The starting design is an antibody Fv modelled against a DUF6894 domain-containing protein from Alphaproteobacteria, lying across the target's strands and loops and reaching a neighbouring helix. Structures and binding outcomes here are all computed predictions, and none is measured.

Target sequence: MPLFRFEVRTPTHVMLTHGMELADHTAARVEAAKRIGTLLHDHAGEVWLDQEWQMDVTNETGLLLYVIQVNTMKSAATQGS

Starting design: VH: EVQLVESGGGLVQPGGSLRLSCAASGFTLINDYVHWVRQAPGKGLEWVASIHMNTGRTSYADSVKGRFTISADTSKNTAYLQMNSLRAEDTAVYYCARDSVSDPFYWGQGTLVTVSS VL: DIQMTQSPSSLSASVGDRVTITCRASQSVMDELAWYQQKPGKAPKLLIYSASTLQSGVPSRFSGSRSGTDFTLTISSLQPEDFATYYCQQDLYLPFTFGQGTKVEIK

The two are predicted to dock like this:
């Protein structure tokens, strides 16, 4: 089974996995979505401080395969609050 | 035989520099992360820095950021830790560890760094 | 940073005893927890990774388990070579963080 790594970088967090055997690339995209969901859940208070989170999905050689990017922004009505 | 060997440790004065090496034999590091973890005498373990050998992606502990630089030479199957502006609190045994996608961590034997006047 | 709180800090036991060491993470680390054995003057030796997976070449008397953020290393029947210091480590988030250690001594 192919091997994948998942890495997230933010100003306040870095997540690194040792790798995961998954059936195919579809499974890797699903797992990436699940992992970013868990990180958002666990760090919900911080996502508004960092405002940019990026997960990279790579193969075992470090080749970038997929990216999930999460961004938050405040509207003009709330800027400065 | 699979080996991961640290070298370059020694006695140095505060403010000095050392370069540690982490050389692999019996396997190649190109697809791996290499981590440096240190242990002060009589104390626990502290992660210091990491590099992906192929891509050059790095991360550092806050305690060493700006003073230490981790690097890779894939042609020599070796990672390096350049340690500048050394302080007494950097005194420790420095281990390198191989982090393969398919295998758990494999640790070297360690090299002692002593920072003392 | 994730705090890894390890308990007890030391214990005394006899050969043949069942030994249990616990480690609590300050927040979820999923199953990304490793257990290490360290003897004086030696590098840490990996025993368990992914919370419960036994490393190749490690005796089956070692086992690991997880309940939420609580992790347990169990030695079912302590042997003379098992007297050492044991550490847990989370490896999901950088910085990787370690428990303070549990020293297992001869009673």

HC and LC mark the binder's heavy and light chains, each numbered sequentially. HC Y33 and HC D99 meet target strand residues R5 and E7, while HC V101 rests among target L3, R5, G19 and E60. In CDR-L3, LC L92 and LC L94 pair backbone to backbone with target L16 and V14, and CDR-L1 reaches target T38, D42 and H43 on the helix. Each candidate is compared with the parent, the best design so far.

Predicted binding with HC S59M, HC V101Y and LC M30E worsens. In the parent, HC S59 grazes target R9, HC V101 fits among the target's loops, and LC M30 leans on target T38. The candidate has no reliable pose. A bulky ring or a new charge could disturb those nonpolar contacts, but no single swap can be blamed.

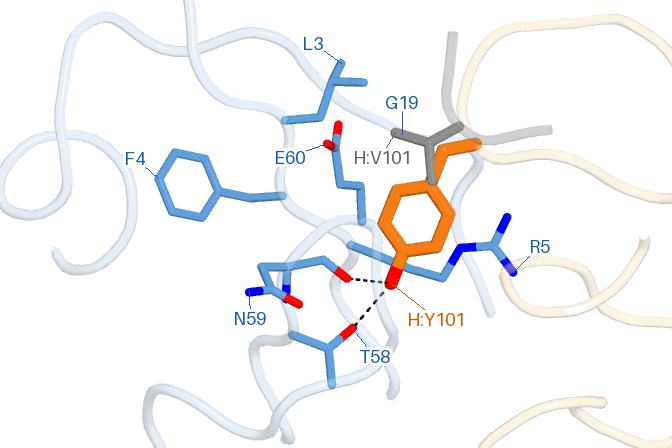
HC V101Y, old side chain gray and new orange, with target residues in blue, including L3, R5, G19 and E60. Dashes in these pictures mark polar contacts in a single prediction; only those that persist from model to model count as bonds in the text.

The form carrying HC T58Y, HC D99S and HC F105Y is predicted to grip the target less tightly. HC T58 has no steady contact to lose, but HC D99 forms a salt bridge with target R5, and HC F105 lies against target H18. Serine cannot supply that charge, a plausible cost, though the swaps are not separated and the new pose is too uncertain to read.

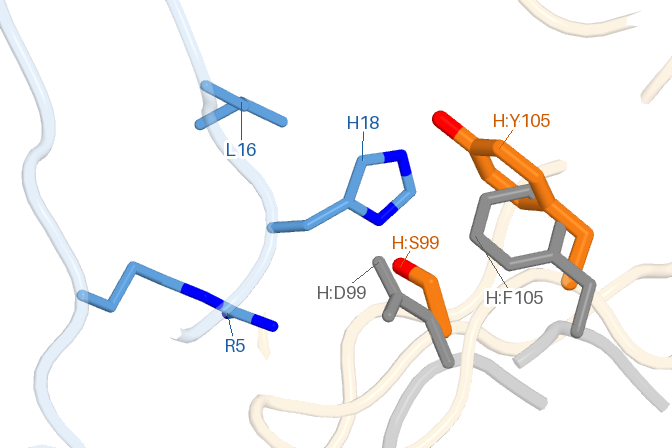
HC D99S and HC F105Y with target R5, L16 and H18.

With HC D103E, computed binding holds steady against the parent. Neither acid keeps contact with the target, so the extra length in CDR-H3 seems to matter little. The parent stays.

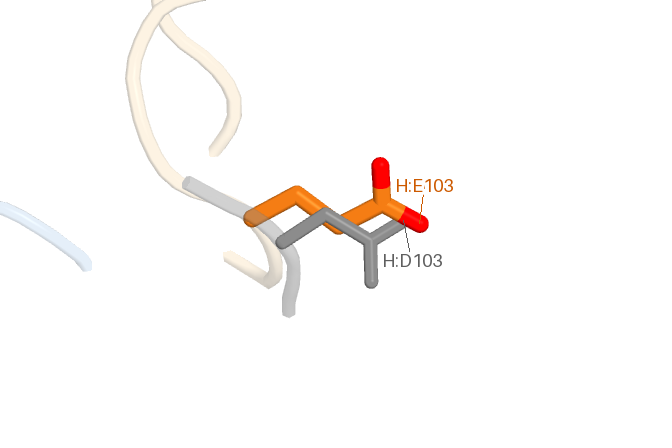
HC D103E, with no target residue near enough to draw.

Modelled binding with HC S100R, HC D103E and LC Y93E improves, and all three swaps carry forward. HC R100 brushes target R5, as the serine did, and it and HC E103 now skim target H18. LC E93 keeps the tyrosine's packing on target M15 and hydrogen bond to target H43, while HC Y33 gains a bond to target R9. Since HC D103E alone is neutral, the gain probably involves the other swaps, but these modest shifts do not say which.

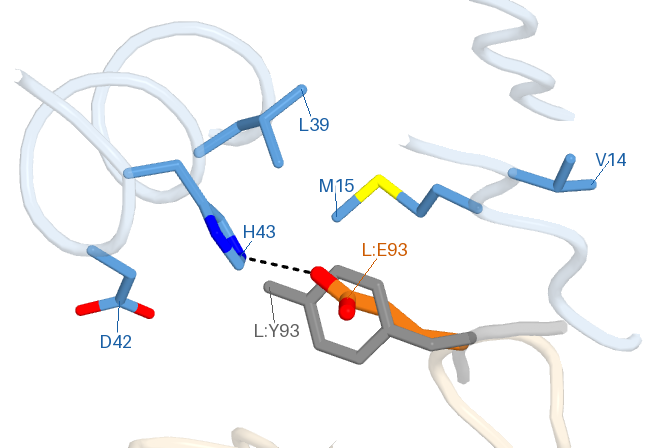
LC Y93E with target V14, M15, L39, D42 and H43.

The LC M30G form is expected to hold the target less tightly. The methionine in CDR-L1 lies along target R35 and T38, and glycine leaves no steady contact there. This stretch of helix appears to reward a side chain long enough to cover it, and the methionine stays.

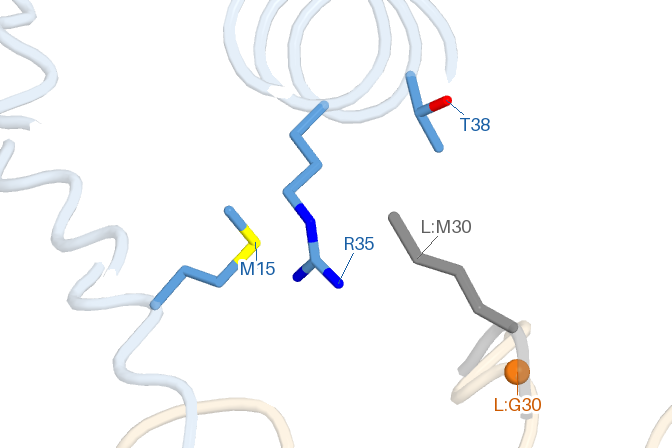
LC M30G with target M15, R35 and T38.

For LC S50V, predicted binding improves over the parent. The serine in CDR-L2 makes no lasting contact, whereas valine packs against target H18, probably by offering the ring a nonpolar surface. LC S28 also engages target D42, and LC M30 reaches target L39. The swap is kept, even though HC Y33, T58 and S59 lose their hydrogen bonds to target R9.

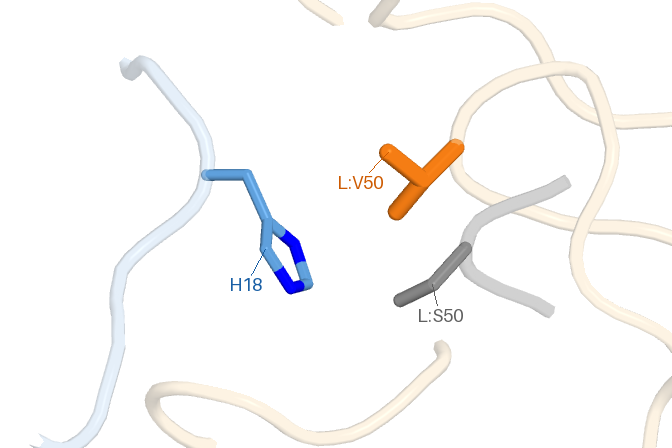
LC S50V with target H18.

Computed binding with HC N54Y, HC V101F and LC E93Y worsens sharply. HC Y54 rests on target T61 without the asparagine's hydrogen bond to its backbone. HC F101 keeps the valine's neighbours and adds target F4, and LC Y93 trades the glutamate's bond with target H13 for one with target H43. Nearby, HC S102 leaves target M20, and LC E32 lets go of target T17 and H18. The larger rings may push the binder off this loop, though their individual effects are unknown.

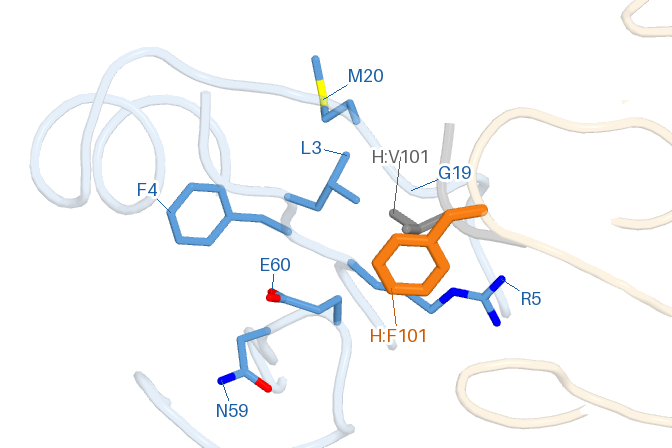
HC V101F with target L3, F4, R5, G19, M20 and E60.

The HC D32Y form is predicted to bind far less tightly, and it has no dependable pose. The aspartate only grazes target R5, so direct contact hardly explains so large a drop. Its charge may suit the nearby arginine, or its small size may help CDR-H1 keep its shape.

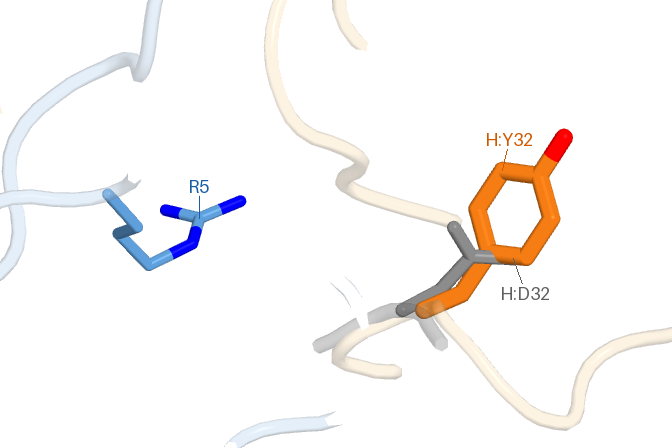
HC D32Y with target R5.

With LC L94E, modelled binding deteriorates steeply versus the parent. The backbone bond to target V14 survives, but the leucine's packing on target V14 and L16 disappears. A carboxylate is probably a poor partner for this greasy patch. The disturbance also spreads to CDR-H3, where HC D99 loses its salt bridge to target R5 and HC S102 leaves target G19 and M20.

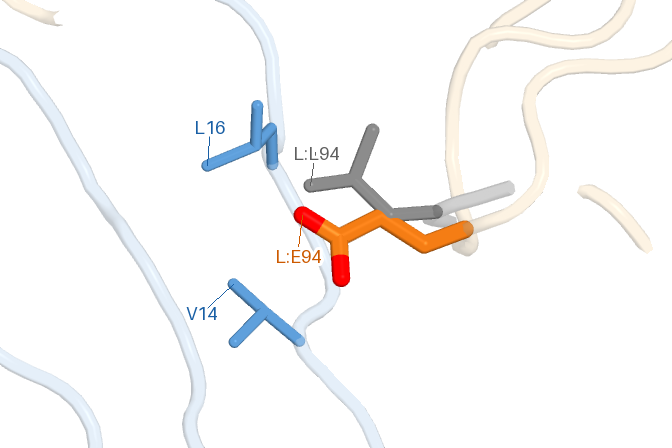
LC L94E with target V14 and L16.

Predicted binding with HC R57N holds. The arginine in CDR-H2 forms a salt bridge with target D56 but also presses against the like-charged target R9, which asparagine merely brushes. Losing an attraction and a repulsion together may cancel out. The parent keeps its arginine.

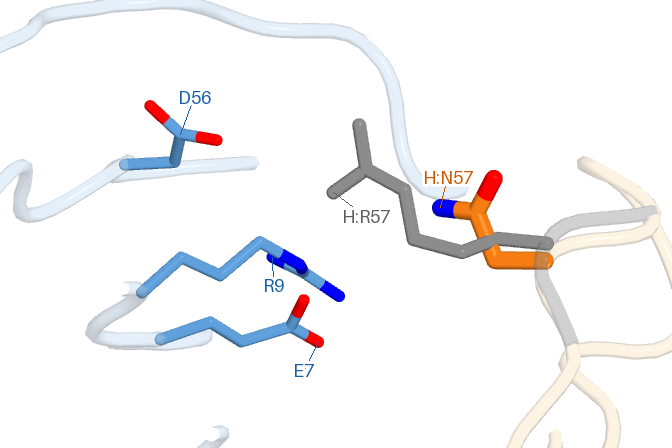
HC R57N with target E7, R9 and D56.

The form with HC Y33F, HC V101E and LC Y49M is expected to grip far less tightly. Phenylalanine lacks the hydroxyl that HC Y33 offers target E7, and glutamate puts an acid where HC V101 touches target L3 and the acidic E60. LC Y49, in the framework, has no steady target contact. Either HC swap could be costly, but the candidate gives no trustworthy pose and the causes remain entangled.

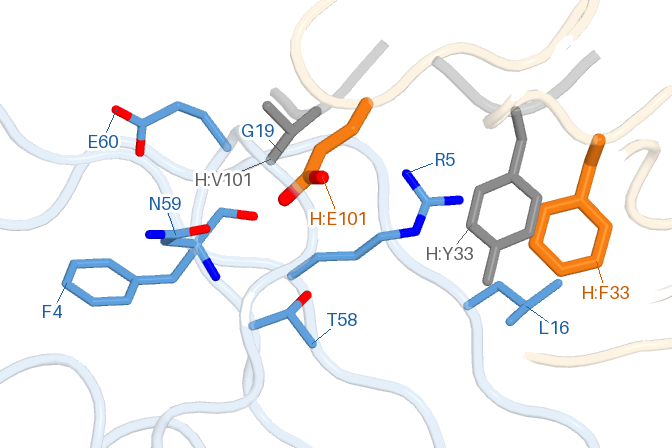
HC V101E and HC Y33F with target R5, L16, G19 and E60.

For HC Y33L with LC E93D, computed binding deteriorates against the parent. Leucine still touches target R5 but gives up the tyrosine's packing on target E7 and L16 and its hydrogen bond to E7. LC D93 preserves the glutamate's contacts with target H13 and M15. That makes the missing tyrosine the likelier cause, although neither swap is tested alone.

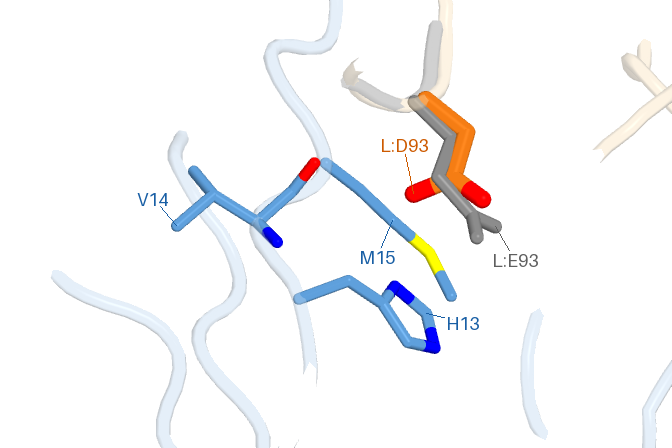
LC E93D with target H13, V14 and M15.

Modelled binding with LC L94I worsens. Isoleucine keeps the backbone bond to target V14 and the packing on target L16, but no longer packs on V14. LC V50 and LC E32 lose contacts with target H18, despite a new salt bridge from LC E32 to target R35. Taken with the glutamate result, this suggests the site needs leucine's shape as well as its nonpolar character.

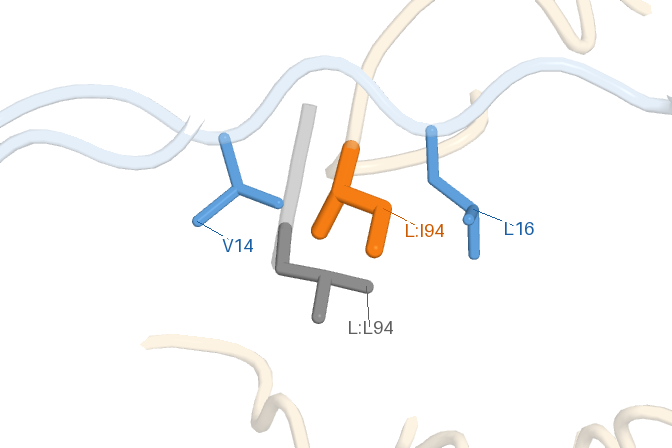
LC L94I with target V14 and L16.

The LC S28G form is predicted to grip the target more tightly and becomes the parent. Glycine gives up the serine's contacts with target D42 and keeps the backbone bond to target H43. HC D99 also loses its salt bridge, and LC E93 nears the like-charged target E46, so the contacts do not explain the gain. Glycine may let CDR-L1 settle more easily against the helix.

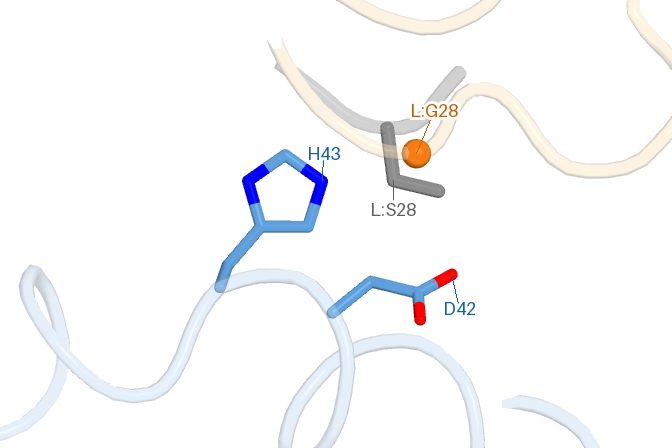
LC S28G with target D42 and H43.

With HC S102A and LC L33F, predicted binding improves over the parent, and both are kept. Where the serine only skims target L3, G19 and M20, alanine packs on M20 and bonds backbone to backbone with target H18. HC D99 regains its salt bridge, and HC F105 packs on target H18. Neither residue at LC 33 touches the target steadily, but an indirect effect is possible, so the pair shares the credit.

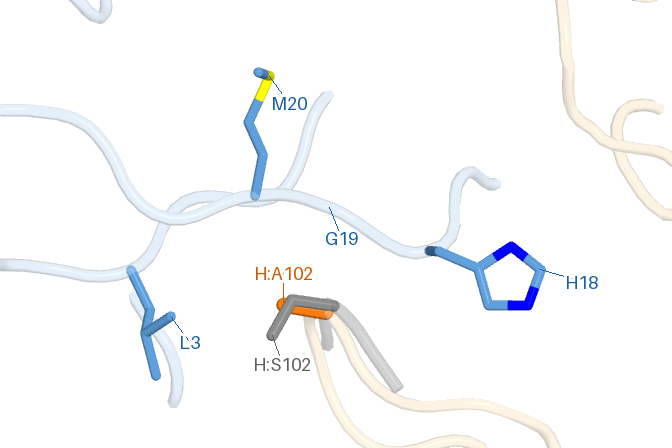
HC S102A with target L3, H18, G19 and M20.

The best design carries HC S100R, S102A and D103E with LC S28G, L33F, S50V and Y93E. Its predicted binding is far better than the start's, and its interface is confidently modelled.

Final design: VH: EVQLVESGGGLVQPGGSLRLSCAASGFTLINDYVHWVRQAPGKGLEWVASIHMNTGRTSYADSVKGRFTISADTSKNTAYLQMNSLRAEDTAVYYCARDRVAEPFYWGQGTLVTVSS VL: DIQMTQSPSSLSASVGDRVTITCRASQGVMDEFAWYQQKPGKAPKLLIYVASTLQSGVPSRFSGSRSGTDFTLTISSLQPEDFATYYCQQDLELPFTFGQGTKVEIK

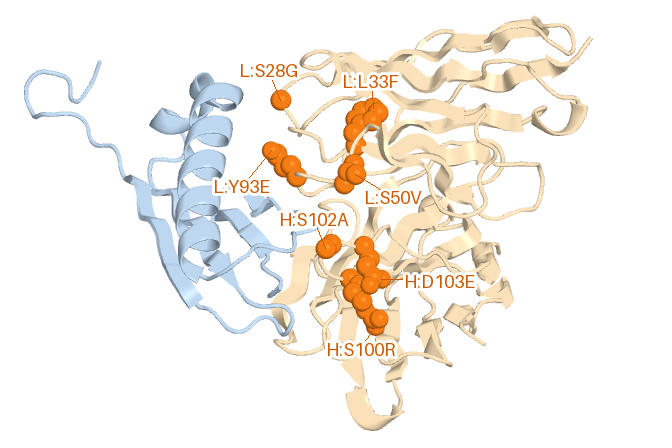
The final complex, with the target pale blue, the binder pale orange and the changed side chains as orange spheres.

The predictions favor a binder that follows the target from V14 to M20 with backbone hydrogen bonds and closely fitted nonpolar side chains. That means leucine at LC 94 against target V14 and L16, valine at LC 50 against target H18, and possibly alanine at HC 102 against target M20. On the helix, they favor methionine at LC 30 over target T38 and L39, with glycine at LC 28. Around target R5 and E7, they support keeping HC D32 and, from combined swaps only, HC Y33, D99 and the compact V101.

HC 57 and HC 103 tolerate the alternatives tried. Swaps to avoid are glutamate or isoleucine at LC 94, glycine at LC 30 and tyrosine at HC 32. Aromatic or acidic residues at HC 101 are also suspect, since every candidate carrying one is predicted to bind worse, though always alongside other swaps.